The antibody fragment studied here covered the N-terminal stretch of a rhodanese-like domain-containing protein from Sphingomonas sp., along with neighboring helices and a strand near the C-terminus. This surface offered exposed backbone, small hydrophobic side chains and a few charges.

Target sequence: MPKPLLSLTPEAVEARLRQGHALLIDIREDDEFARRHIAGSVSCPLSRFSAAALPERPGIDVVFLCRSGMRTATNAARLAEPVAGQGYVLEGGLD

Starting Fv: VH: QVQLVESGGGSVQPGRSLRLSCEASGFTFSSSLMHWVRQPPGKGLEWVSSILGDNDNIAYADSVKGRFTISRDNARNSLYLQMNSLRLEDTAFYYCAKSGTRGGVIYQIPQYWGQGTLVTVSS VL: QSVLTQPPSASGTPGQRVTISCSGSSSNIGYNGAYWYQQLPGTAPKLLIYRNNKRPSGVPDRFSGSRSGTSASLAISGLRSEDEADYYCAARDDSSDLGIVFGTGTKVTVL

Co-folded model of the target and the binder:
């Protein structure tokens, strides 16, 4: 059974980040990340995505992002699988 | 095409129980975020309950906590609302609703709605 | 339970512009944006606007939405008799993971 991700607005993600309750995981490839990324986000490119890159801290929401939201929507089950509990996506991606 | 069909409404006395059902088709039910939303006749919409996944991620409005139970049977594509200890103020049309999606990502707000089933609680 | 506040009614003549306000808080409209539903008599609600200002396919562009802080507004330009309906704003409510809050509703009358 595919495990879905829930969408969060940029404002909701910012509030959780400010409280120390969330971590952004950028699934774009290395060259995209190097050109531009959200400060504090963790690079975990989809091409080599693994559970080892995810935090093992209770109380921290895992929020995935890509450029536009397409890669996260298409790969939601794979991204959600290693997340303990409910995983999330930054609505609209980096755009 | 998303279709949602509610049933099980009716007239009952206060303190009694009813069970509402919603039969779903046209989408992958097991991964959907589903809702019950009610509307007293001539009045506004009120969120009642939501469920995501295999009965393990559930929320209720304060007005129904402890009395209503949302559940789903993913093998039958069915959503349920068990309503116990019914009160006069529970009189309403009850809508089954589904959140929109983009791929495997759910947007929480209901996009697709059934036609509703009327529950009347009266002495 | 939280509720979003709307004026109970609004009216206009055909061709006019009608606006409907919706007042919320940071935990709903502020963080999560606003949504708008149209409900024609005897029917289920229909989504008109999502994420403040976006229209689903099939919704005419004379319906538009906006958000400022914790408040939202729906505008109906070029008002038509078929727009006579009840209108509800809605938002995700951060006070629970899956919570939703609806507005009190506005009845739009075309004079």
């Amino acid at each position: 059974m595919p495990k879905p991700l829930l969408s969060l607005t940029p404002e909701a993600v910012e509030a959780r980040l400010r409280q120390g309750h969330a971590l952004l995981i950028d699934i774009r490839e290395d060259d995209e990340f190097a050109r531009r990324h959200i400060a504090g986000s963790v690079s975990c490119p989809l091409s080599r995505f693994s559970a080892a890159a995810l935090p093992e801290r209770p109380g921290i929401d895992v929020v995935f992002l890509c450029r536009s939201g397409m890669r996260t929507a298409t790969n939601a089950a794979r991204l959600a699988e290693p997340v303990a509990g409910q995983g999330y996506v930054l609505e609209g991606g980096l755009d | 095409q998303v279709q949602l069909v509610e049933s099980g409404g009716g007239s009952v006395q206060p303190g009694r129980s009813l069970r509402l059902s919603c039969e779903a088709s046209g989408f992958t039910f097991s991964s959907s975020l589903m809702h019950w939303v009610r509307q007293p006749p001539g009045k506004g919409l009120e969120w009642v309950s939501s469920i995501l996944g295999d009965n393990d991620n559930i929320a209720y409005a304060d007005s129904v906590k402890g009395r209503f139970t949302i559940s789903r049977d993913n093998a039958r594509n069915s959503l349920y609302l068990q309503m116990n200890s019914l009160r006069l103020e529970d009189t309403a049309f009850y809508y089954c609703a589904k959140s929109g999606t983009r791929g495997g990502v759910i947007y929480q707000i209901p996009q697709y709605w059934g036609q509703g089933t009327l529950v009347t609680v009266s002495s | 339970q939280s509720v979003l506040t709307q004026p109970p009614s609004a009216s206009g003549t055909p061709g006019q512009r009608v606006t409907i306000s919706c007042s919320g808080s940071s935990s709903n409209i502020g963080y999560n944006g606003a949504y708008w539903y149209q409900q024609l008599p005897g029917t289920a609600p229909k989504l008109l606007i999502y994420r403040n200002n976006k229209r689903p396919s099939g919704v005419p562009d004379r319906f538009s939405g906006s958000r400022s802080g914790t408040s939202a507004s729906l505008a109906i330009s070029g008002l038509r008799s078929e727009d006579e309906a009840d209108y509800y704003c809605a938002a995700r409510d951060d006070s629970s993971d899956l919570g939703i809050v609806f507005g009190t509703g506005t009845k739009v009358t075309v004079l």

Nothing was measured in a laboratory: the structures were predicted, and each effect was judged from a model's assessment of the interface. HC and LC mark the binder's heavy and light chains, each numbered sequentially rather than by an antibody scheme. Each step mutated the template, meaning the best design so far, and was compared with it.

At the start, HC G104 and I106 in CDR-H3 paired backbone to backbone with target L5 and S7, much as neighboring strands do. LC Y31 lay against the helix carrying target A12, while LC R51 and R67 formed salt bridges with target E91 and E11, respectively.

## Step 1: HC 101 and 106

HC T101→S/I106→V ranked better and became the template. HC 101 had no steady contact in either form. Valine at HC 106 kept the backbone bonds and the packing on target L6, but lost isoleucine's contact with target P4. Elsewhere, HC N57 gained a hydrogen bond to target Q86. Valine's β-branching suits an extended backbone, though neither mutation could be credited alone.

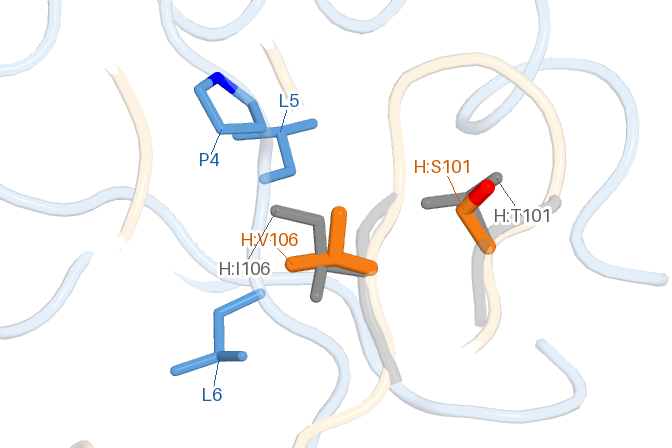
HC I106→V and T101→S near target P4, L5 and L6, with old side chains gray, new ones orange and target residues blue. Throughout, dashed lines are the polar contacts of just the one model drawn; only those that persist from model to model count as bonds in the text.

## Step 2: HC 53

HC G53→Q was predicted to be tolerated, and the template stayed. In CDR-H2, glycine had only grazed target P4, whereas glutamine packed against it. LC R51 also picked up target T9. The added contact brought no evident benefit.

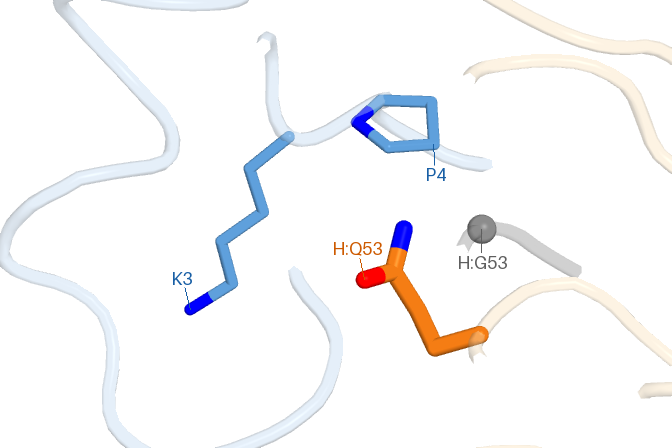
HC G53→Q beside target K3 and P4.

## Step 3: HC 52, 57 and 106

HC L52→G/N57→Y/V106→M ranked far worse. The model could not place this variant reliably, so only the old contacts could be read: HC L52 on target P4, HC N57 with target Q86, and HC V106 on target L6. Removing a hydrophobic side chain while enlarging two others may have spoiled the fit.

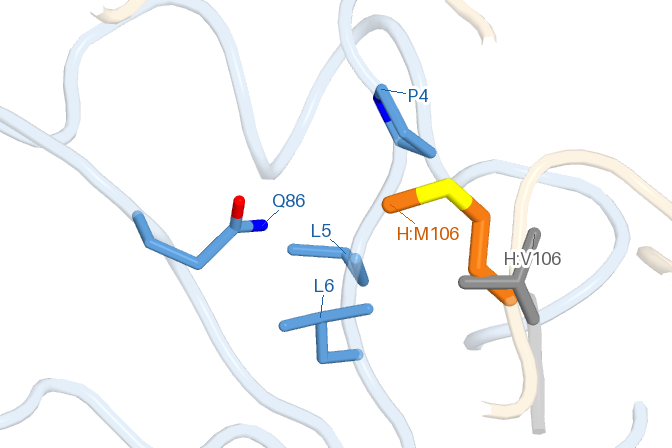
HC V106→M with target P4, L5, L6 and Q86.

## Step 4: HC 52, 57 and 102

HC L52→S/N57→I/R102→L was a much poorer predicted binder, with no dependable binding geometry. Serine offered little to cover target P4, and isoleucine's side chain could not hydrogen-bond to target Q86. HC R102, in CDR-H3, had rested on target A73. The CDR-H2 positions shared with step 3 came under suspicion, but were not isolated.

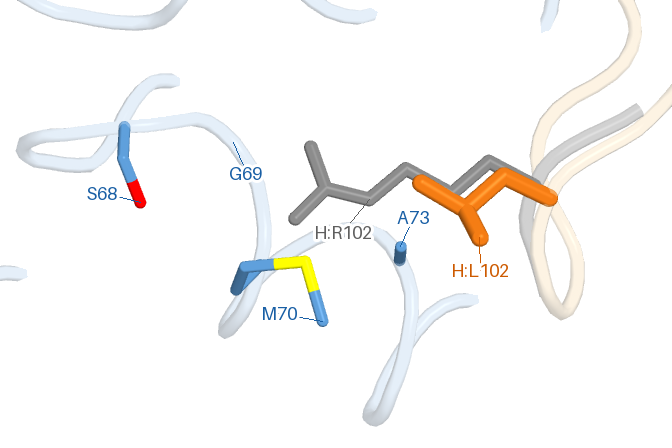
HC R102→L near target S68, G69, M70 and A73.

## Step 5: HC 107 and LC 51

HC Y107→S with LC R51→K was predicted to impair binding severely, and the arrangement of the complex became uncertain. The tyrosine had lain across target S7 and E91, while the CDR-L2 arginine formed a salt bridge with that same glutamate. Lysine preserved the charge, but serine could not replace an aromatic ring. Disturbing both partners of target E91 together was a plausible cause.

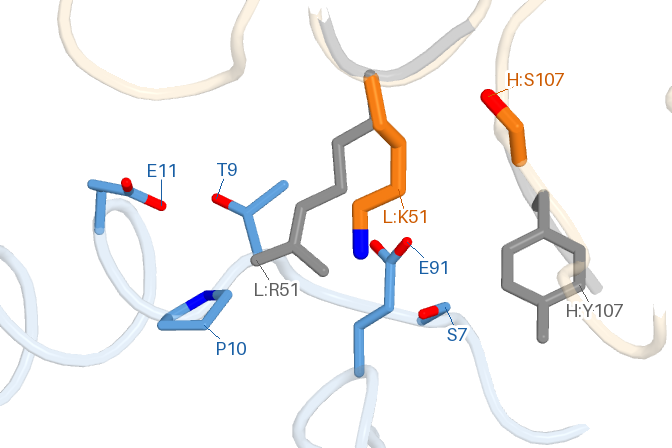
LC R51→K and HC Y107→S, laid onto the earlier design's pose, with target S7, T9 and E91.

## Step 6: LC 31

LC Y31→E was predicted to be advantageous and was carried forward. Like tyrosine, glutamate at this CDR-L1 position bonded through its backbone to target T9 and A12 and packed on target A15. The ring was evidently dispensable, but the unchanged contacts did not explain the gain.

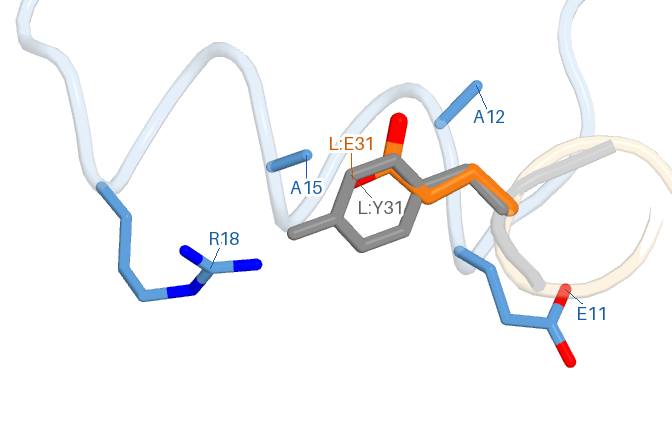
LC Y31→E beside target E11, A12, A15 and R18.

## Step 7: HC 53 and 102

HC G53→L/R102→H ranked worse. Leucine, like glycine, only brushed target P4. Histidine still packed on target A73 but lost the hydrogen bond that arginine made in this template to the backbone of target S68. HC Q108 gained a bond to the backbone of target S7. Since HC 53 had accepted glutamine, histidine's shorter reach seemed the likelier cause.

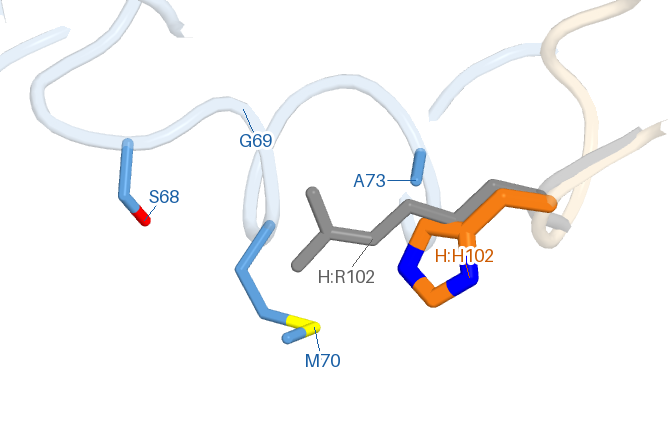
HC R102→H with target S68, G69, M70 and A73.

## Step 8: HC 102 and LC 97

HC R102→S with LC D97→N gave a poorer predicted binder. Serine lost the bond to target S68 and scarcely reached target A73. In CDR-L3, aspartate had hydrogen-bonded to target Y88, which asparagine only skimmed. A neutral amide is generally a weaker acceptor than a carboxylate, so either mutation could have contributed.

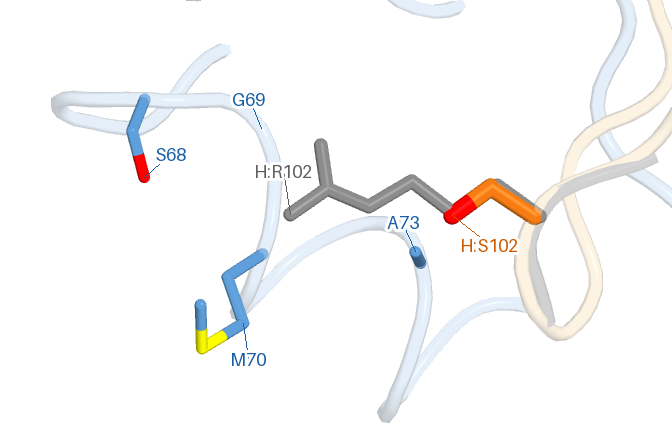
HC R102→S near target S68, G69, M70 and A73.

## Step 9: HC 102, HC 104 and LC 51

HC R102→V/G104→E with LC R51→L was predicted to be highly damaging, and no trustworthy complex emerged. Valine could not supply arginine's bond to target S68, nor leucine the salt bridge to target E91. HC G104 had sat close enough to bond with the backbones of target L5 and A73, probably leaving little room for a charged side chain.

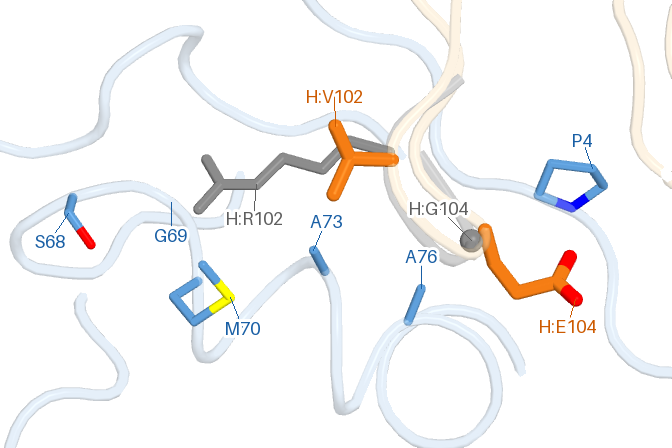
HC G104→E and R102→V with target P4, S68, A73 and A76.

## Step 10: HC 31

HC S31→T ranked about the same and was not kept. Serine in CDR-H1 had made marginal contact with target P4, while threonine packed on target P2. As in step 2, extra packing near the target's N-terminus made little difference.

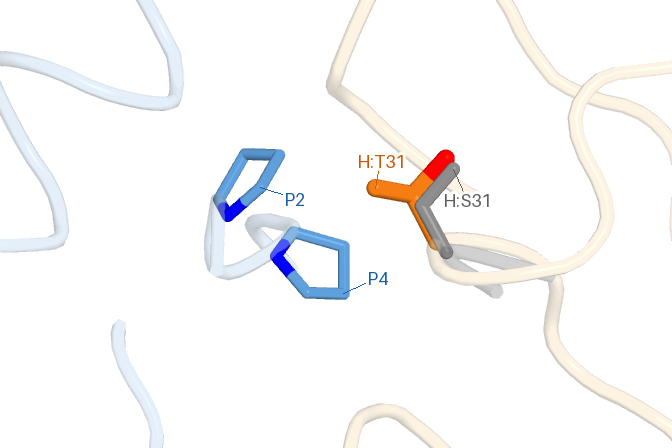
HC S31→T beside target P2 and P4.

## Step 11: HC 111, LC 94 and LC 100

HC Q111→K with LC D94→S/I100→V was predicted to improve binding and became the template. None of these CDR3 positions contacted the target steadily, before or after. Nearby, HC Q108 gained a hydrogen bond to the backbone of target S7, and LC D97 packed on target L6. The mutations may have acted indirectly, by adjusting the loops, although the HC Q108 bond had also appeared in step 7 without a net gain.

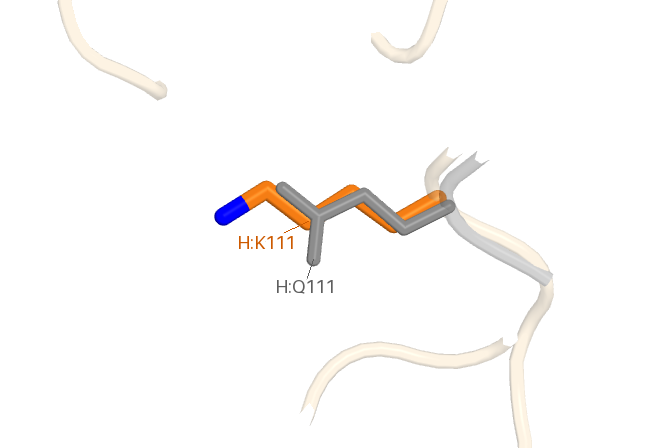
HC Q111→K, with no target residue close enough to be drawn.

## Step 12: HC 103 and LC 51

HC G103→Q with LC R51→K ranked worse. Glutamine packed on target A73 and T74 and bonded to the latter's backbone, where glycine had made only slight contact with A73. Lysine kept the salt bridge to target E91, but its packing moved from target T9 to E91. Losing either glycine's flexibility or arginine's broad guanidinium group may have outweighed the new contacts.

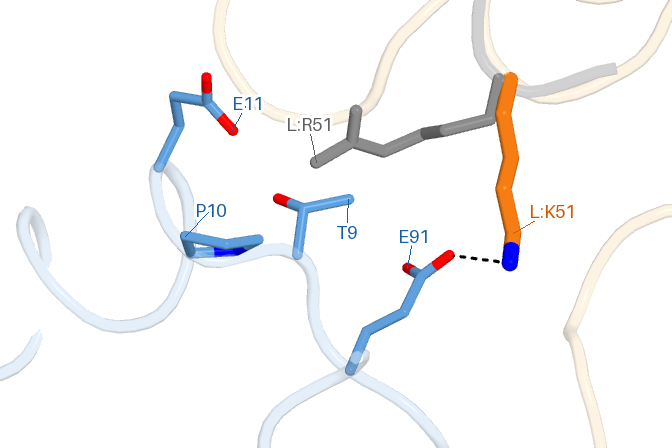
LC R51→K with target T9, P10, E11 and E91.

## Step 13: HC 100, 104 and 106

HC G100→A/G104→V/V106→I was a poorer predicted binder. HC 100 remained without steady contact. Valine at HC 104 packed on target P2, P4 and A76 and kept the backbone bond to target L5, but lost the one to target A73. Isoleucine at HC 106 regained target P4, while HC V105 lost target S7. The added bulk may have nudged the loop out of its seat.

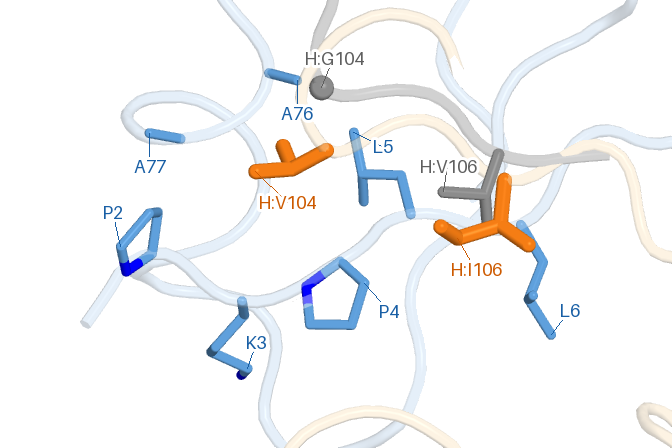
HC G104→V and V106→I near target P2, P4, L5, L6 and A76.

## Step 14: HC 52 and 57

HC L52→R/N57→D ranked far worse, and the model found no convincing placement. Both mutations introduced charge, one where leucine had covered target P4 and the other where asparagine had bonded to target Q86. This showed that changing the CDR-H2 pair was enough to upset the prediction, without revealing which member mattered more.

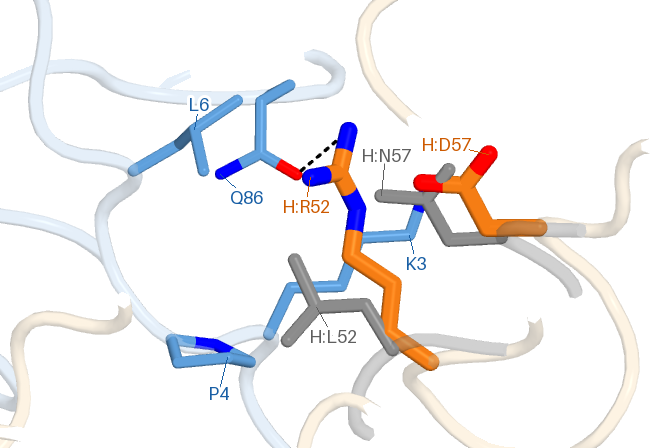
HC L52→R and N57→D with target K3, P4, L6 and Q86.

## Step 15: HC 106 and LC 32

HC V106→W with LC N32→F was predicted to impair binding. Tryptophan kept the backbone pairing but no longer packed on target L6, and HC V105 lost target A73. Phenylalanine packed on target A12, which asparagine had hardly reached. LC E31 also gained packing there, as did HC R102 on target G69. The indole may have been too large for its place, though it was not tested alone.

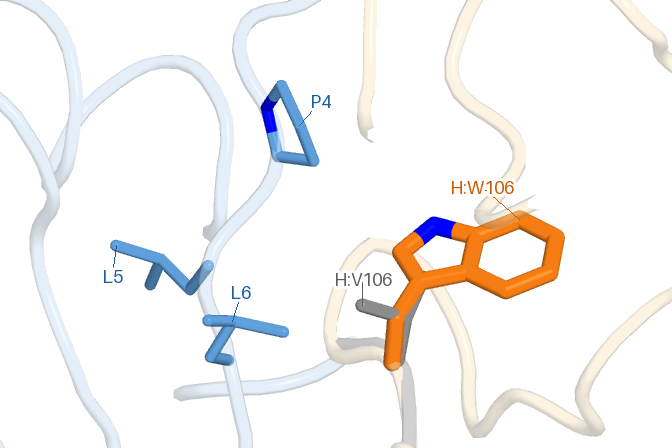
HC V106→W beside target P4, L5 and L6.

## The resulting design

The best design came from step 11 and carried HC T101→S/I106→V/Q111→K and LC Y31→E/D94→S/I100→V. It ranked far better than the start, with a moderately confident predicted interface.

Final Fv: VH: QVQLVESGGGSVQPGRSLRLSCEASGFTFSSSLMHWVRQPPGKGLEWVSSILGDNDNIAYADSVKGRFTISRDNARNSLYLQMNSLRLEDTAFYYCAKSGSRGGVVYQIPKYWGQGTLVTVSS VL: QSVLTQPPSASGTPGQRVTISCSGSSSNIGENGAYWYQQLPGTAPKLLIYRNNKRPSGVPDRFSGSRSGTSASLAISGLRSEDEADYYCAARDSSSDLGVVFGTGTKVTVL

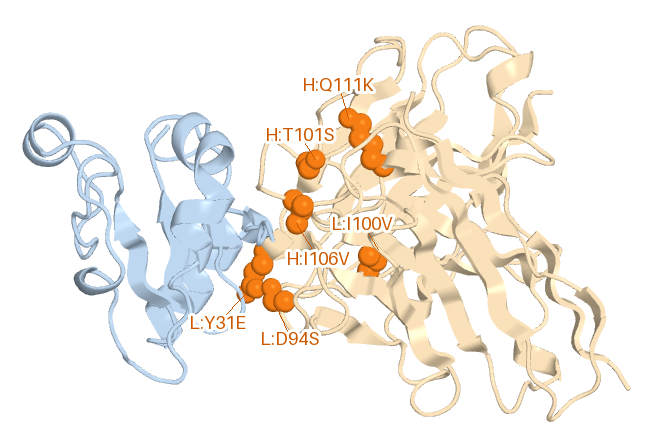
The final complex, with the target pale blue, the binder pale orange and side chains differing from the start shown as orange spheres.

## What the predictions favored

The modelled interface centered on CDR-H3 pairing with the backbone of target L5 and S7. The predictions favored glycine at HC 104, compact hydrophobic valines at HC 105 and 106, and an aromatic HC Y107 over target S7 and E91. Around this core, they favored a long hydrogen-bond donor, HC R102, reaching target S68, hydrophobic HC L52 on target P4, and polar HC N57 at target Q86.

On the light chain, glutamate was preferred to tyrosine at LC 31, the only gain traced to a single mutation. The best design also paired charges: LC R51 with target E91, LC R67 with target E11, and LC D97 with target R16, the aspartate also bonding to target Y88.

The predictions argued against bulk at HC 103, 104 and 106, shortening HC R102, replacing LC R51 even with lysine, and altering HC L52 and N57 together. These warnings all came from combined mutations, so they were less certain for individual positions. Extra packing on target P2 or P4 from HC 31 or 53 brought no predicted advantage.